# Mutating a nanobody against a phage protein

The target, a phage protein or one domain of it: MKVSDLDSIYKFLTRIKDERMEYDLAYKWLRNYQMLTDPIGAYEEQLNRLNDECKSGEKLDNGGYKLKEDKIEYYQEQLKKLYDTEINIDFIKVNRDNLKTLQLSMNDVDVLERFFIIKENEESEEE

The starting nanobody, numbered sequentially along its chain: QVQLQESGGGLVQAGGSLRLSCAASGNTRGLFSMGWYRQAPGKEREFVAAINAFDKTKYADSVKGRFTISRDNAKNTVYLQMNSLKPEDTAVYYCASKNDFYWGQGTQVTVSS

Here is the predicted structure of the unmutated complex.
Amino acid sequence: MKVSDLDSIYKFLTRIKDERMEYDLAYKWLRNYQMLTDPIGAYEEQLNRLNDECKSGEKLDNGGYKLKEDKIEYYQEQLKKLYDTEINIDFIKVNRDNLKTLQLSMNDVDVLERFFIIKENEESEEE
Amino acid sequence: QVQLQESGGGLVQAGGSLRLSCAASGNTRGLFSMGWYRQAPGKEREFVAAINAFDKTKYADSVKGRFTISRDNAKNTVYLQMNSLKPEDTAVYYCASKNDFYWGQGTQVTVSS
Repeated sequence: MKVSDLDSIYKFLTRIKDERMEYDLAYKWLRNYQMLTDPIGAYEEQLNRLNDECKSGEKLDNGGYKLKEDKIEYYQEQLKKLYDTEINIDFIKVNRDNLKTLQLSMNDVDVLERFFIIKENEESEEE
Repeated sequence: QVQLQESGGGLVQAGGSLRLSCAASGNTRGLFSMGWYRQAPGKEREFVAAINAFDKTKYADSVKGRFTISRDNAKNTVYLQMNSLKPEDTAVYYCASKNDFYWGQGTQVTVSS
């Protein structure tokens, strides 16, 4: 998975955070949510360094900062490299039967199938 | 490119309450930590509250116990619930990304005695 995947995963986990479910399933989602702490922290640290390198002293009307004119292309290139960085998070997988009690959007299903569903060829000690 | 839009400001009597909203739009990918700042006339902008990706919060001492920051990720919106308002809370309130890169236009809060 890539750093660019973190946003959709985070939005999914925070959307279901208060859903009522059996303890064992809720615990798996809680652990998966907690596993985002370090990857999100590292991303925010890298982004802050890139922003500090490329921001000018010139403030926008709303108090934000403009990029230095000669850093715009560099910023875009470095931001793409940051998003394309490979990361490995060993999420606790669930089976599709565990999802029957959730109301899911098409975007939720995409996230689940990409990152959280037990594949047919994968071992699961809980199953 | 991210756009931040504050709303919910207004005039309120001392002891009253207001809830500010900050809606994020555009390319909101990777906006995990957000905050509120305020600026009174003739003063420097000061920190009010922040919330990280995991709902950990931080408050300025002057507002602790009275203000509550929260978020609704489904709406890409951050809130500031302001209770027990005092005249010294009068300011323009700004929503911002925690790295100070994106800021809203601000919303005026005026607390009359």

All structures and outcomes described here came from computational prediction, and none was measured in an experiment.

## CDR1 and its neighboring loops

The first candidate, F32Y+F54T, was a better predicted binder than the starting nanobody. In CDR1, Y32 kept the old ring's packing against target Y10, I40 and Y43 but gave up L6, D7 and E44. In CDR2, F54 had lain across target Y33, L36, T37 and I40. The smaller T54 touched only Y33 and T37, but its hydroxyl group allowed a hydrogen bond to T37. That polar contact may have outweighed the lost packing, though either mutation could have supplied the gain. This candidate became the parent sequence.

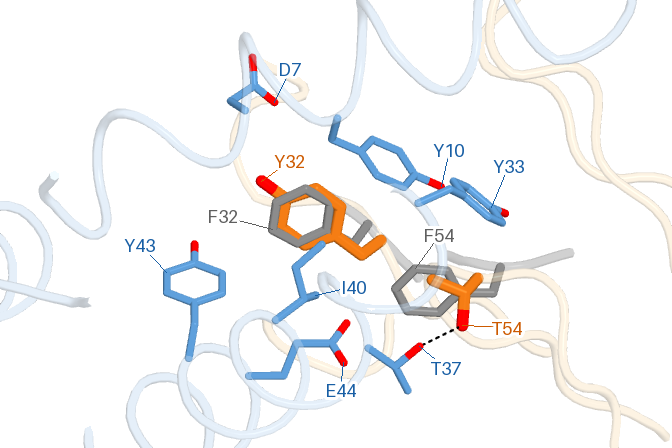
F32Y+F54T near target Y10, T37, I40 and Y43, with old side chains in gray, new ones in orange and target residues in blue. In every panel, a dashed line is a polar contact in that particular model; some don't hold up in repeat predictions, and the text doesn't count them.

R29Q+S33V scored far below the parent sequence and had no reliable pose. Binder R29 had packed against target S4, D7 and Y83 and hydrogen-bonded to the S4 backbone. Binder S33 had bonded to target E44 through both backbone and side chain. Valine has no hydroxyl to offer a carboxylate, a plausible cause of the decline.

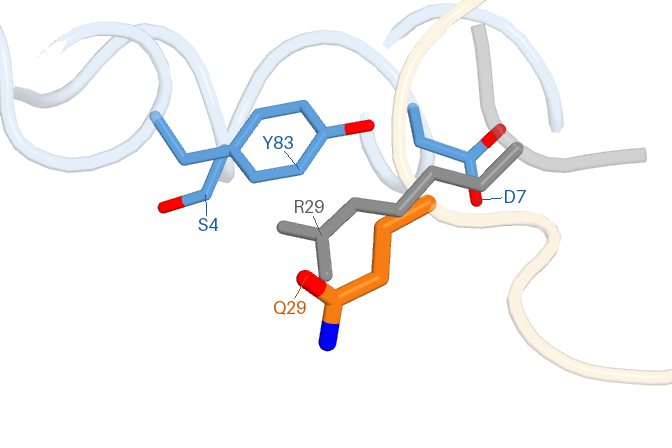
R29Q beside target S4, D7 and Y83.

The calculation strongly disfavored Y32L+N99D+D100E, finding no convincing placement for it. Leucine removed the binder's ring from target Y10, I40 and Y43. In CDR3, aspartate added a charge where N99 had touched target L47 and made backbone hydrogen bonds to N48 and N51. Binder D100 had only grazed the target, making its replacement the least likely culprit.

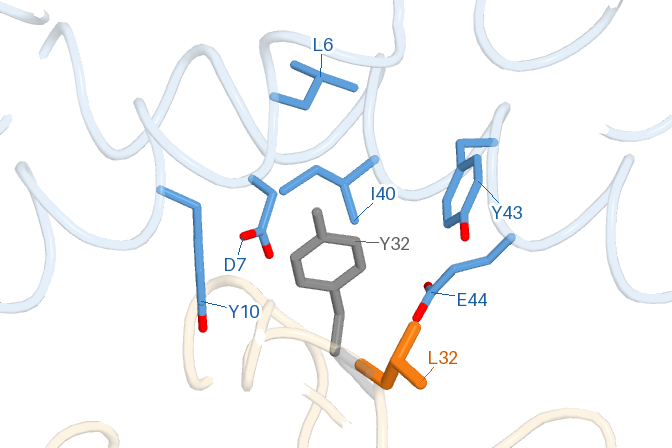
Y32L, laid onto the parent's pose, among target Y10, I40 and Y43.

With R29E+D100V, the modelled interaction was essentially unchanged. Binder E29 lost the arginine's contacts with target S4 and Y83 and brought a negative charge close to target D7, while V100 brushed target N51 as the aspartate had. The arginine therefore seemed dispensable, which pointed toward S33V as the problem in the earlier pair. The parent sequence was retained.

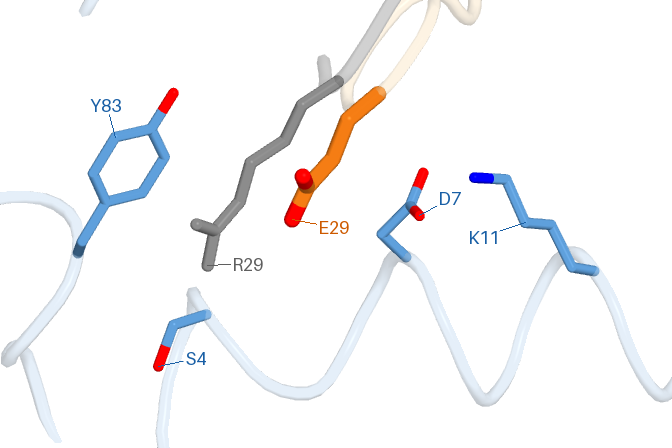
R29E with target S4, D7, K11 and Y83.

A53I+F101N was predicted to destabilize the complex severely, and its pose could not be established. Binder A53 had sat against target Y10 and I40, with a backbone hydrogen bond to Y10, so a branched side chain may not have fitted. In CDR3, asparagine removed the ring that had rested on target N51 and Y65.

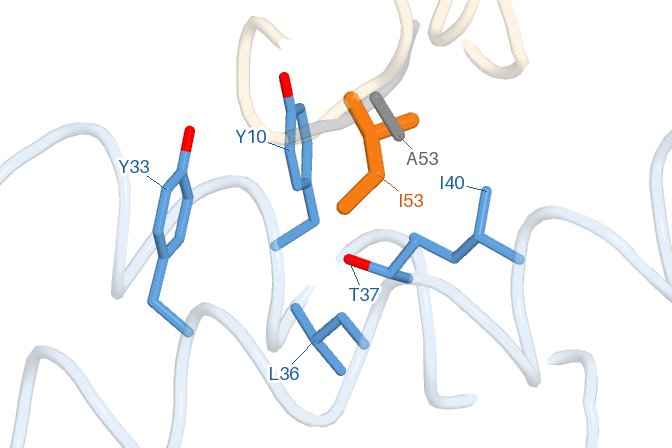
A53I next to target Y10 and I40.

Y32F+K98W was a poorer predicted binder. Binder F32 regained packing against target L6 and D7, and W98 reached target E44, whereas the lysine had only skimmed N48. New hydrogen bonds also joined the binder's G30 backbone to target Y43 and binder N73 to target Y10. These added contacts did not explain the decline.

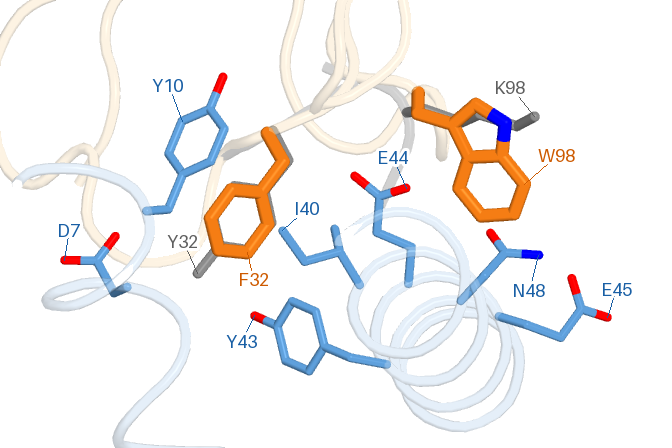
Y32F+K98W with target D7, Y10, Y43, E44 and N48.

D55Y+F101W+Y102H scored far lower, with no dependable pose. Tyrosine could not reproduce the salt bridge between binder D55 and target K17, and tryptophan may have been too large for the site on target N51 and Y65. Binder Y102 had made only glancing contact with target G63 and G64.

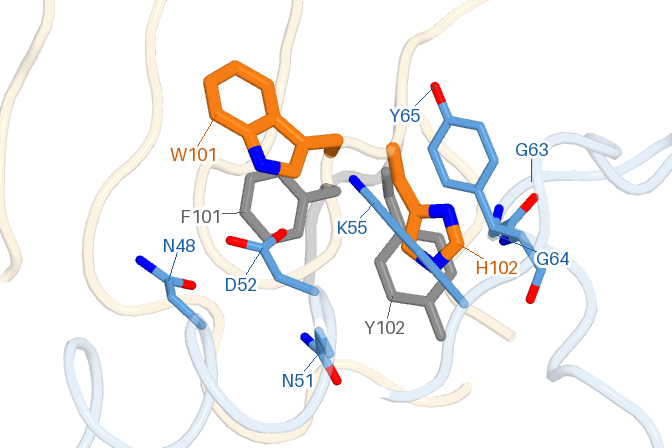
F101W+Y102H, laid onto the parent's pose, near target N51, G63, G64 and Y65.

## The surface around target Y43 and Y83

With R29P+G30F+T54E, the modelled interaction got stronger and the pose shifted. Binder P29 left the arginine's site by target S4, D7 and Y83 and settled on L47 and L79, a nonpolar patch suited to proline. Binder G30 had scarcely reached the target, but F30 packed against D7, Y43 and Y83 and made backbone hydrogen bonds to both tyrosines. Binder E54 kept a hydrogen bond to target T37 while losing contact with Y33.

Elsewhere, binder Y32 gained a hydrogen bond to target D7, binder R45 to the target's N62 backbone, and binder N73 to target T14. The new nonpolar packing in CDR1 was a likely source of the gain, although the mutations were not tested separately. This candidate became the parent sequence.

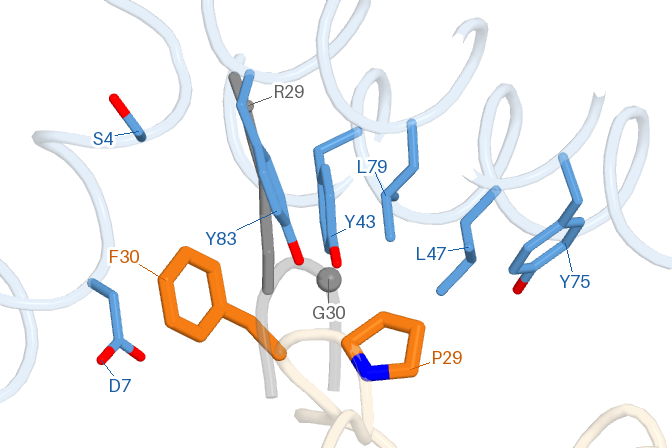
R29P+G30F, with the old binder laid onto the new pose, by target D7, Y43, L47, L79 and Y83.

P29S+S33A+D55E was a far poorer predicted binder that could not be placed with confidence. Serine offered target L47 and L79 less nonpolar surface, and alanine removed the binder hydroxyl that had bonded to target E44. Glutamate preserved the charge facing target K17, but its extra length may have upset the salt bridge.

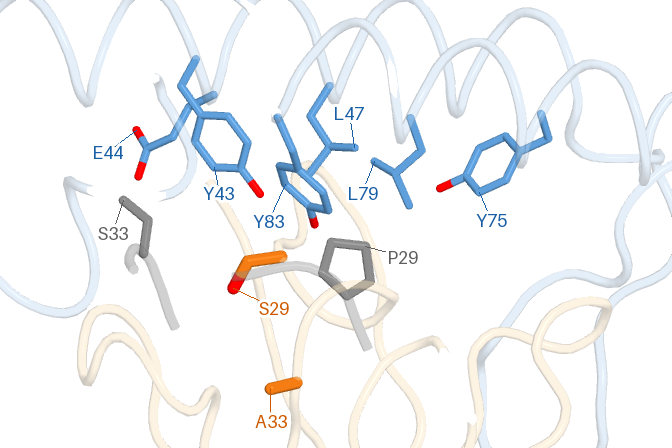
P29S+S33A near target E44, L47 and L79.

P29K+L31P also fell far below the parent sequence and lacked a credible pose. Lysine put a charge where binder P29 had met target L47 and L79. Binder L31 had hardly touched L47, but proline restricts the backbone and could have reshaped CDR1.

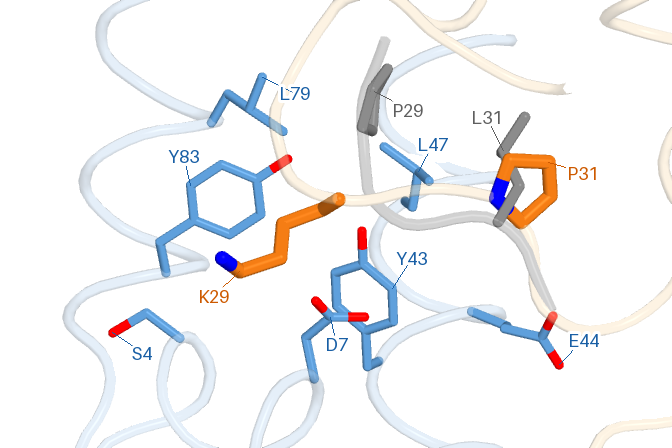
P29K+L31P with target Y43, L47 and L79.

The modelled interaction got weaker with F30P+Y102H. Binder P30 still packed against target D7, Y43 and Y83, but it lost the backbone hydrogen bond to Y83, perhaps because proline has no amide hydrogen. In the parent's pose, binder Y102 had hydrogen-bonded to target Y75, whereas H102 merely brushed N51. The backbone pairing of binder F101 with target Y65 disappeared too, so either loop could have accounted for the loss.

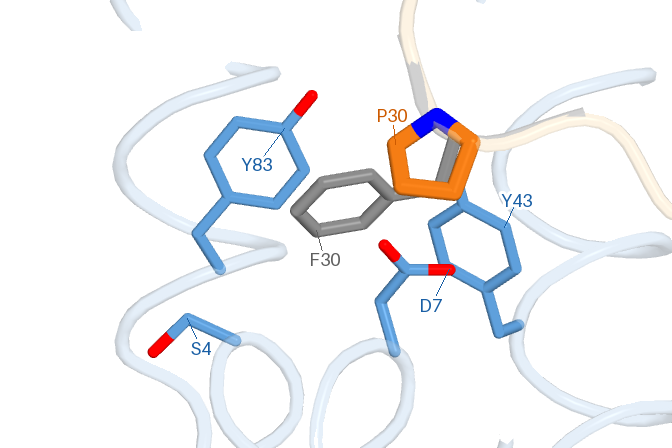
F30P against target D7, Y43 and Y83.

F30G+Y32F+E54F, which restored three starting residues, was heavily disfavored by the calculation. Binder G30 kept only a faint contact with target Y43, and binder P29 came away from L47 and L79. Binder F32 lacked the hydroxyl for bonding to target D7, and F54 traded the hydrogen bond to target T37 for packing on Y33, L36 and T37. Binder N99 also lost its bond to target N48. Proline at 29 was evidently not enough alone, and may have needed F30 to hold it in place.

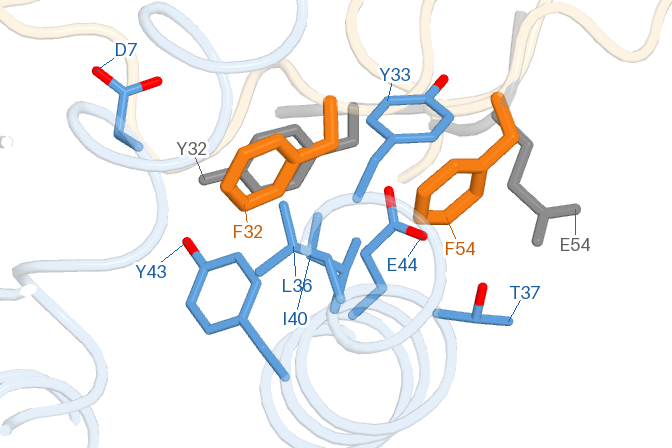
Y32F+E54F with target D7, Y33, L36, T37 and Y43.

## Where CDR1 and CDR3 meet the target's helices

F30Y+N99R was predicted to destabilize the complex greatly, leaving its pose uncertain. Tyrosine added a hydroxyl to the binder ring lying against target D7, Y43 and Y83. Arginine replaced binder N99, a short neutral amide that had packed against and hydrogen-bonded to target N48. The long, charged side chain was the more drastic change, but the two effects could not be separated.

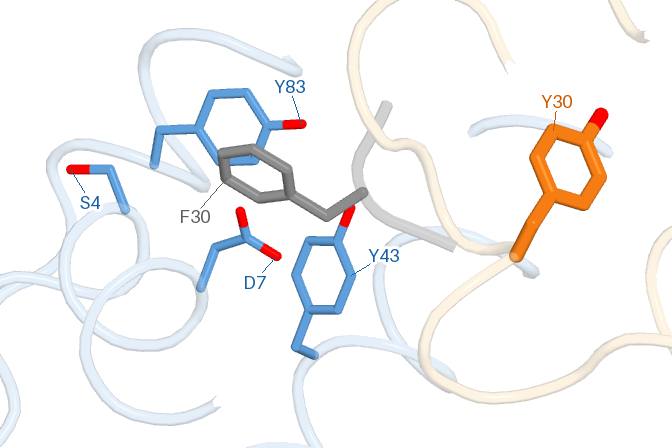
F30Y, laid onto the parent's pose, beside target D7, Y43 and Y83.

Y32R+A53G scored well below the parent sequence, a large drop with no trustworthy pose. Binder Y32 had bonded to target D7 while packing on Y10, I40, Y43 and E44. Despite the nearby acids, a flexible arginine probably could not fill that site as a ring did. Glycine may also have loosened the binder backbone that bonded to target Y10.

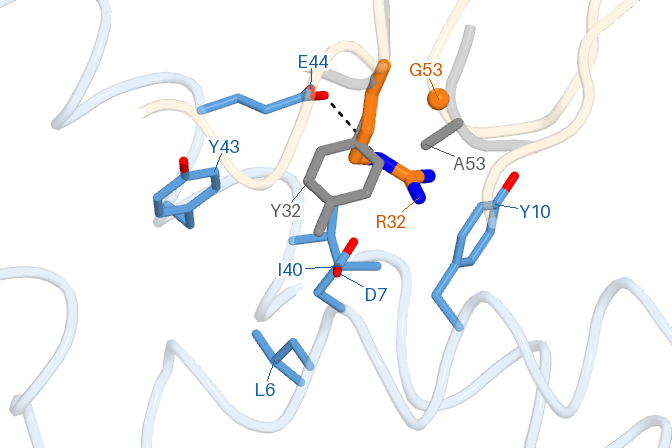
Y32R+A53G among target D7, Y10, I40, Y43 and E44.

For L31K+Y32V+F101L, the modelled interaction became much weaker and no clear arrangement emerged. Lysine added a charge near target L47, and valine removed the binder's ring at 32. Leucine replaced binder F101, which had spread across target N51, K55, Y65 and L67. Smaller aliphatic side chains probably covered these surfaces poorly.

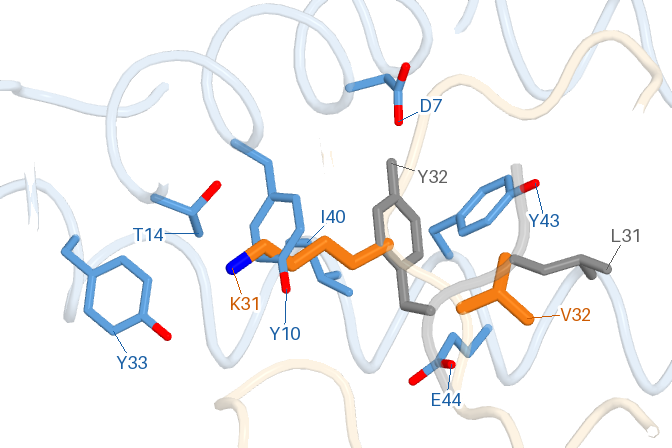
Y32V+L31K, laid onto the parent's pose, near target Y10, I40 and Y43.

S33N+N99Q+F101A was a much poorer predicted binder, again without a settled pose. The first two mutations kept polar groups but lengthened the binder side chains that had bonded to target E44 and N48, possibly spoiling the geometry. Alanine at 101 removed most of the surface available to target Y65 and its neighbors.

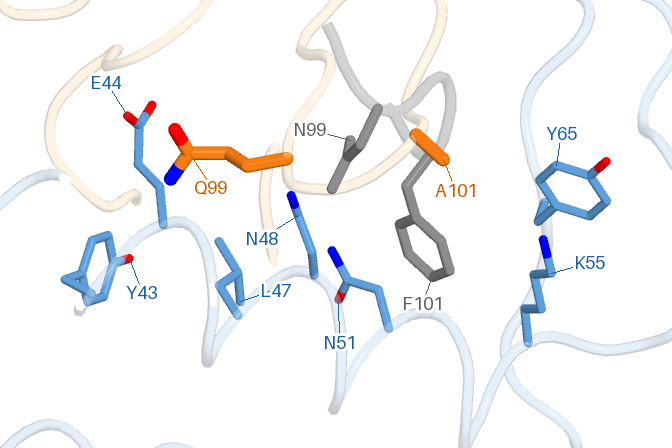
F101A+N99Q, laid onto the parent's pose, by target N48, N51, K55 and Y65.

The calculation strongly disfavored F30H+D100V and gave it no firm pose. Binder D100 had only skirted target G63, G64 and Y65, and valine there had been tolerated in an earlier parent sequence. Suspicion therefore fell mainly on histidine, a smaller and more polar ring than phenylalanine for packing against target Y43 and Y83.

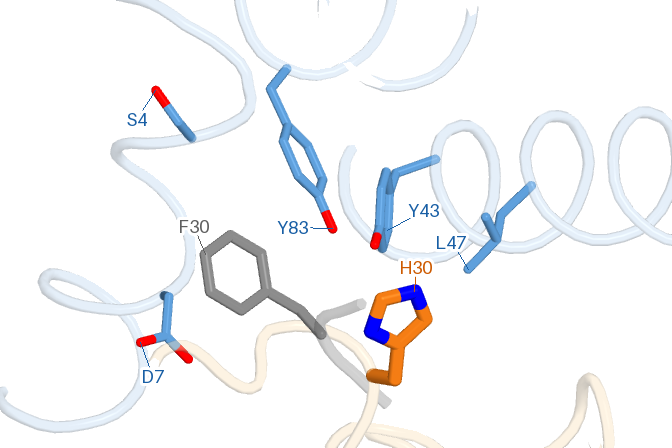
F30H with target D7, Y43 and Y83.

P29E+N99D scored far below the parent sequence and adopted a different pose. Binder P29 had rested on target L47 and L79, and binder N99 had bonded to N48, but neither acidic replacement held a consistent target contact. Glutamate at 29 had been tolerated before the shift onto the leucines, so any cost there probably depended on its surroundings.

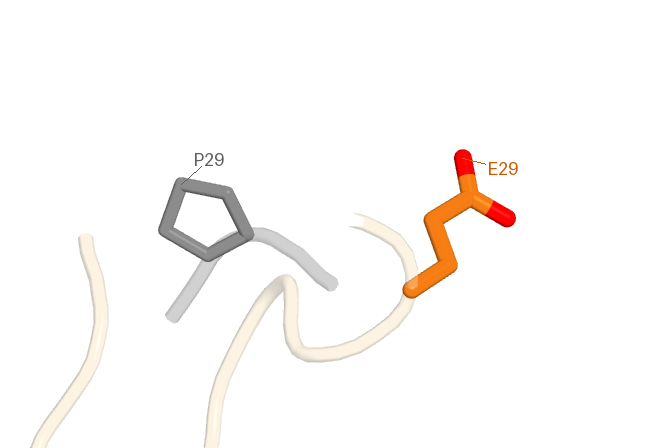
P29E, with the old binder laid onto the new pose and no target residue near enough to be drawn.

## What the target asks of a binder

The best design carried R29P+G30F+F32Y+F54E relative to the start. It was a far better predicted binder than the starting nanobody, although confidence in its modelled interface was only moderate.

Its sequence: QVQLQESGGGLVQAGGSLRLSCAASGNTPFLYSMGWYRQAPGKEREFVAAINAEDKTKYADSVKGRFTISRDNAKNTVYLQMNSLKPEDTAVYYCASKNDFYWGQGTQVTVSS

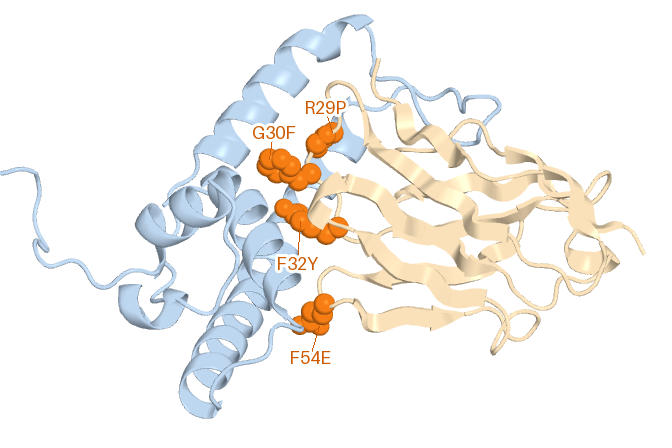
The whole final complex, with the target in pale blue, the binder in pale orange and side chains that differ from the start as orange spheres.

The predictions favored a CDR1 that combined close packing with well-placed hydroxyls: proline at 29 on target L47 and L79, phenylalanine at 30 against Y43 and Y83, tyrosine at 32 between Y10, I40 and Y43 with a bond to D7, and serine at 33 for E44. In CDR2, they favored a small alanine at 53 by target Y10, a hydrogen-bonding threonine or glutamate at 54 for T37, and aspartate at 55 for K17. In CDR3, they favored asparagine at 99 for target N48, phenylalanine at 101 against the Y65 loop, and tyrosine at 102 for Y75. Framework residues, including binder N73 and W103, added support at target T14 and N62.

Candidates fared poorly in the calculation when they lost or altered the rings at binder positions 30, 32 and 101, put a charge against the target's leucines, or replaced the short polar side chains at 33, 55 and 99. Because every candidate combined mutations, these preferences remain inferences about individual positions.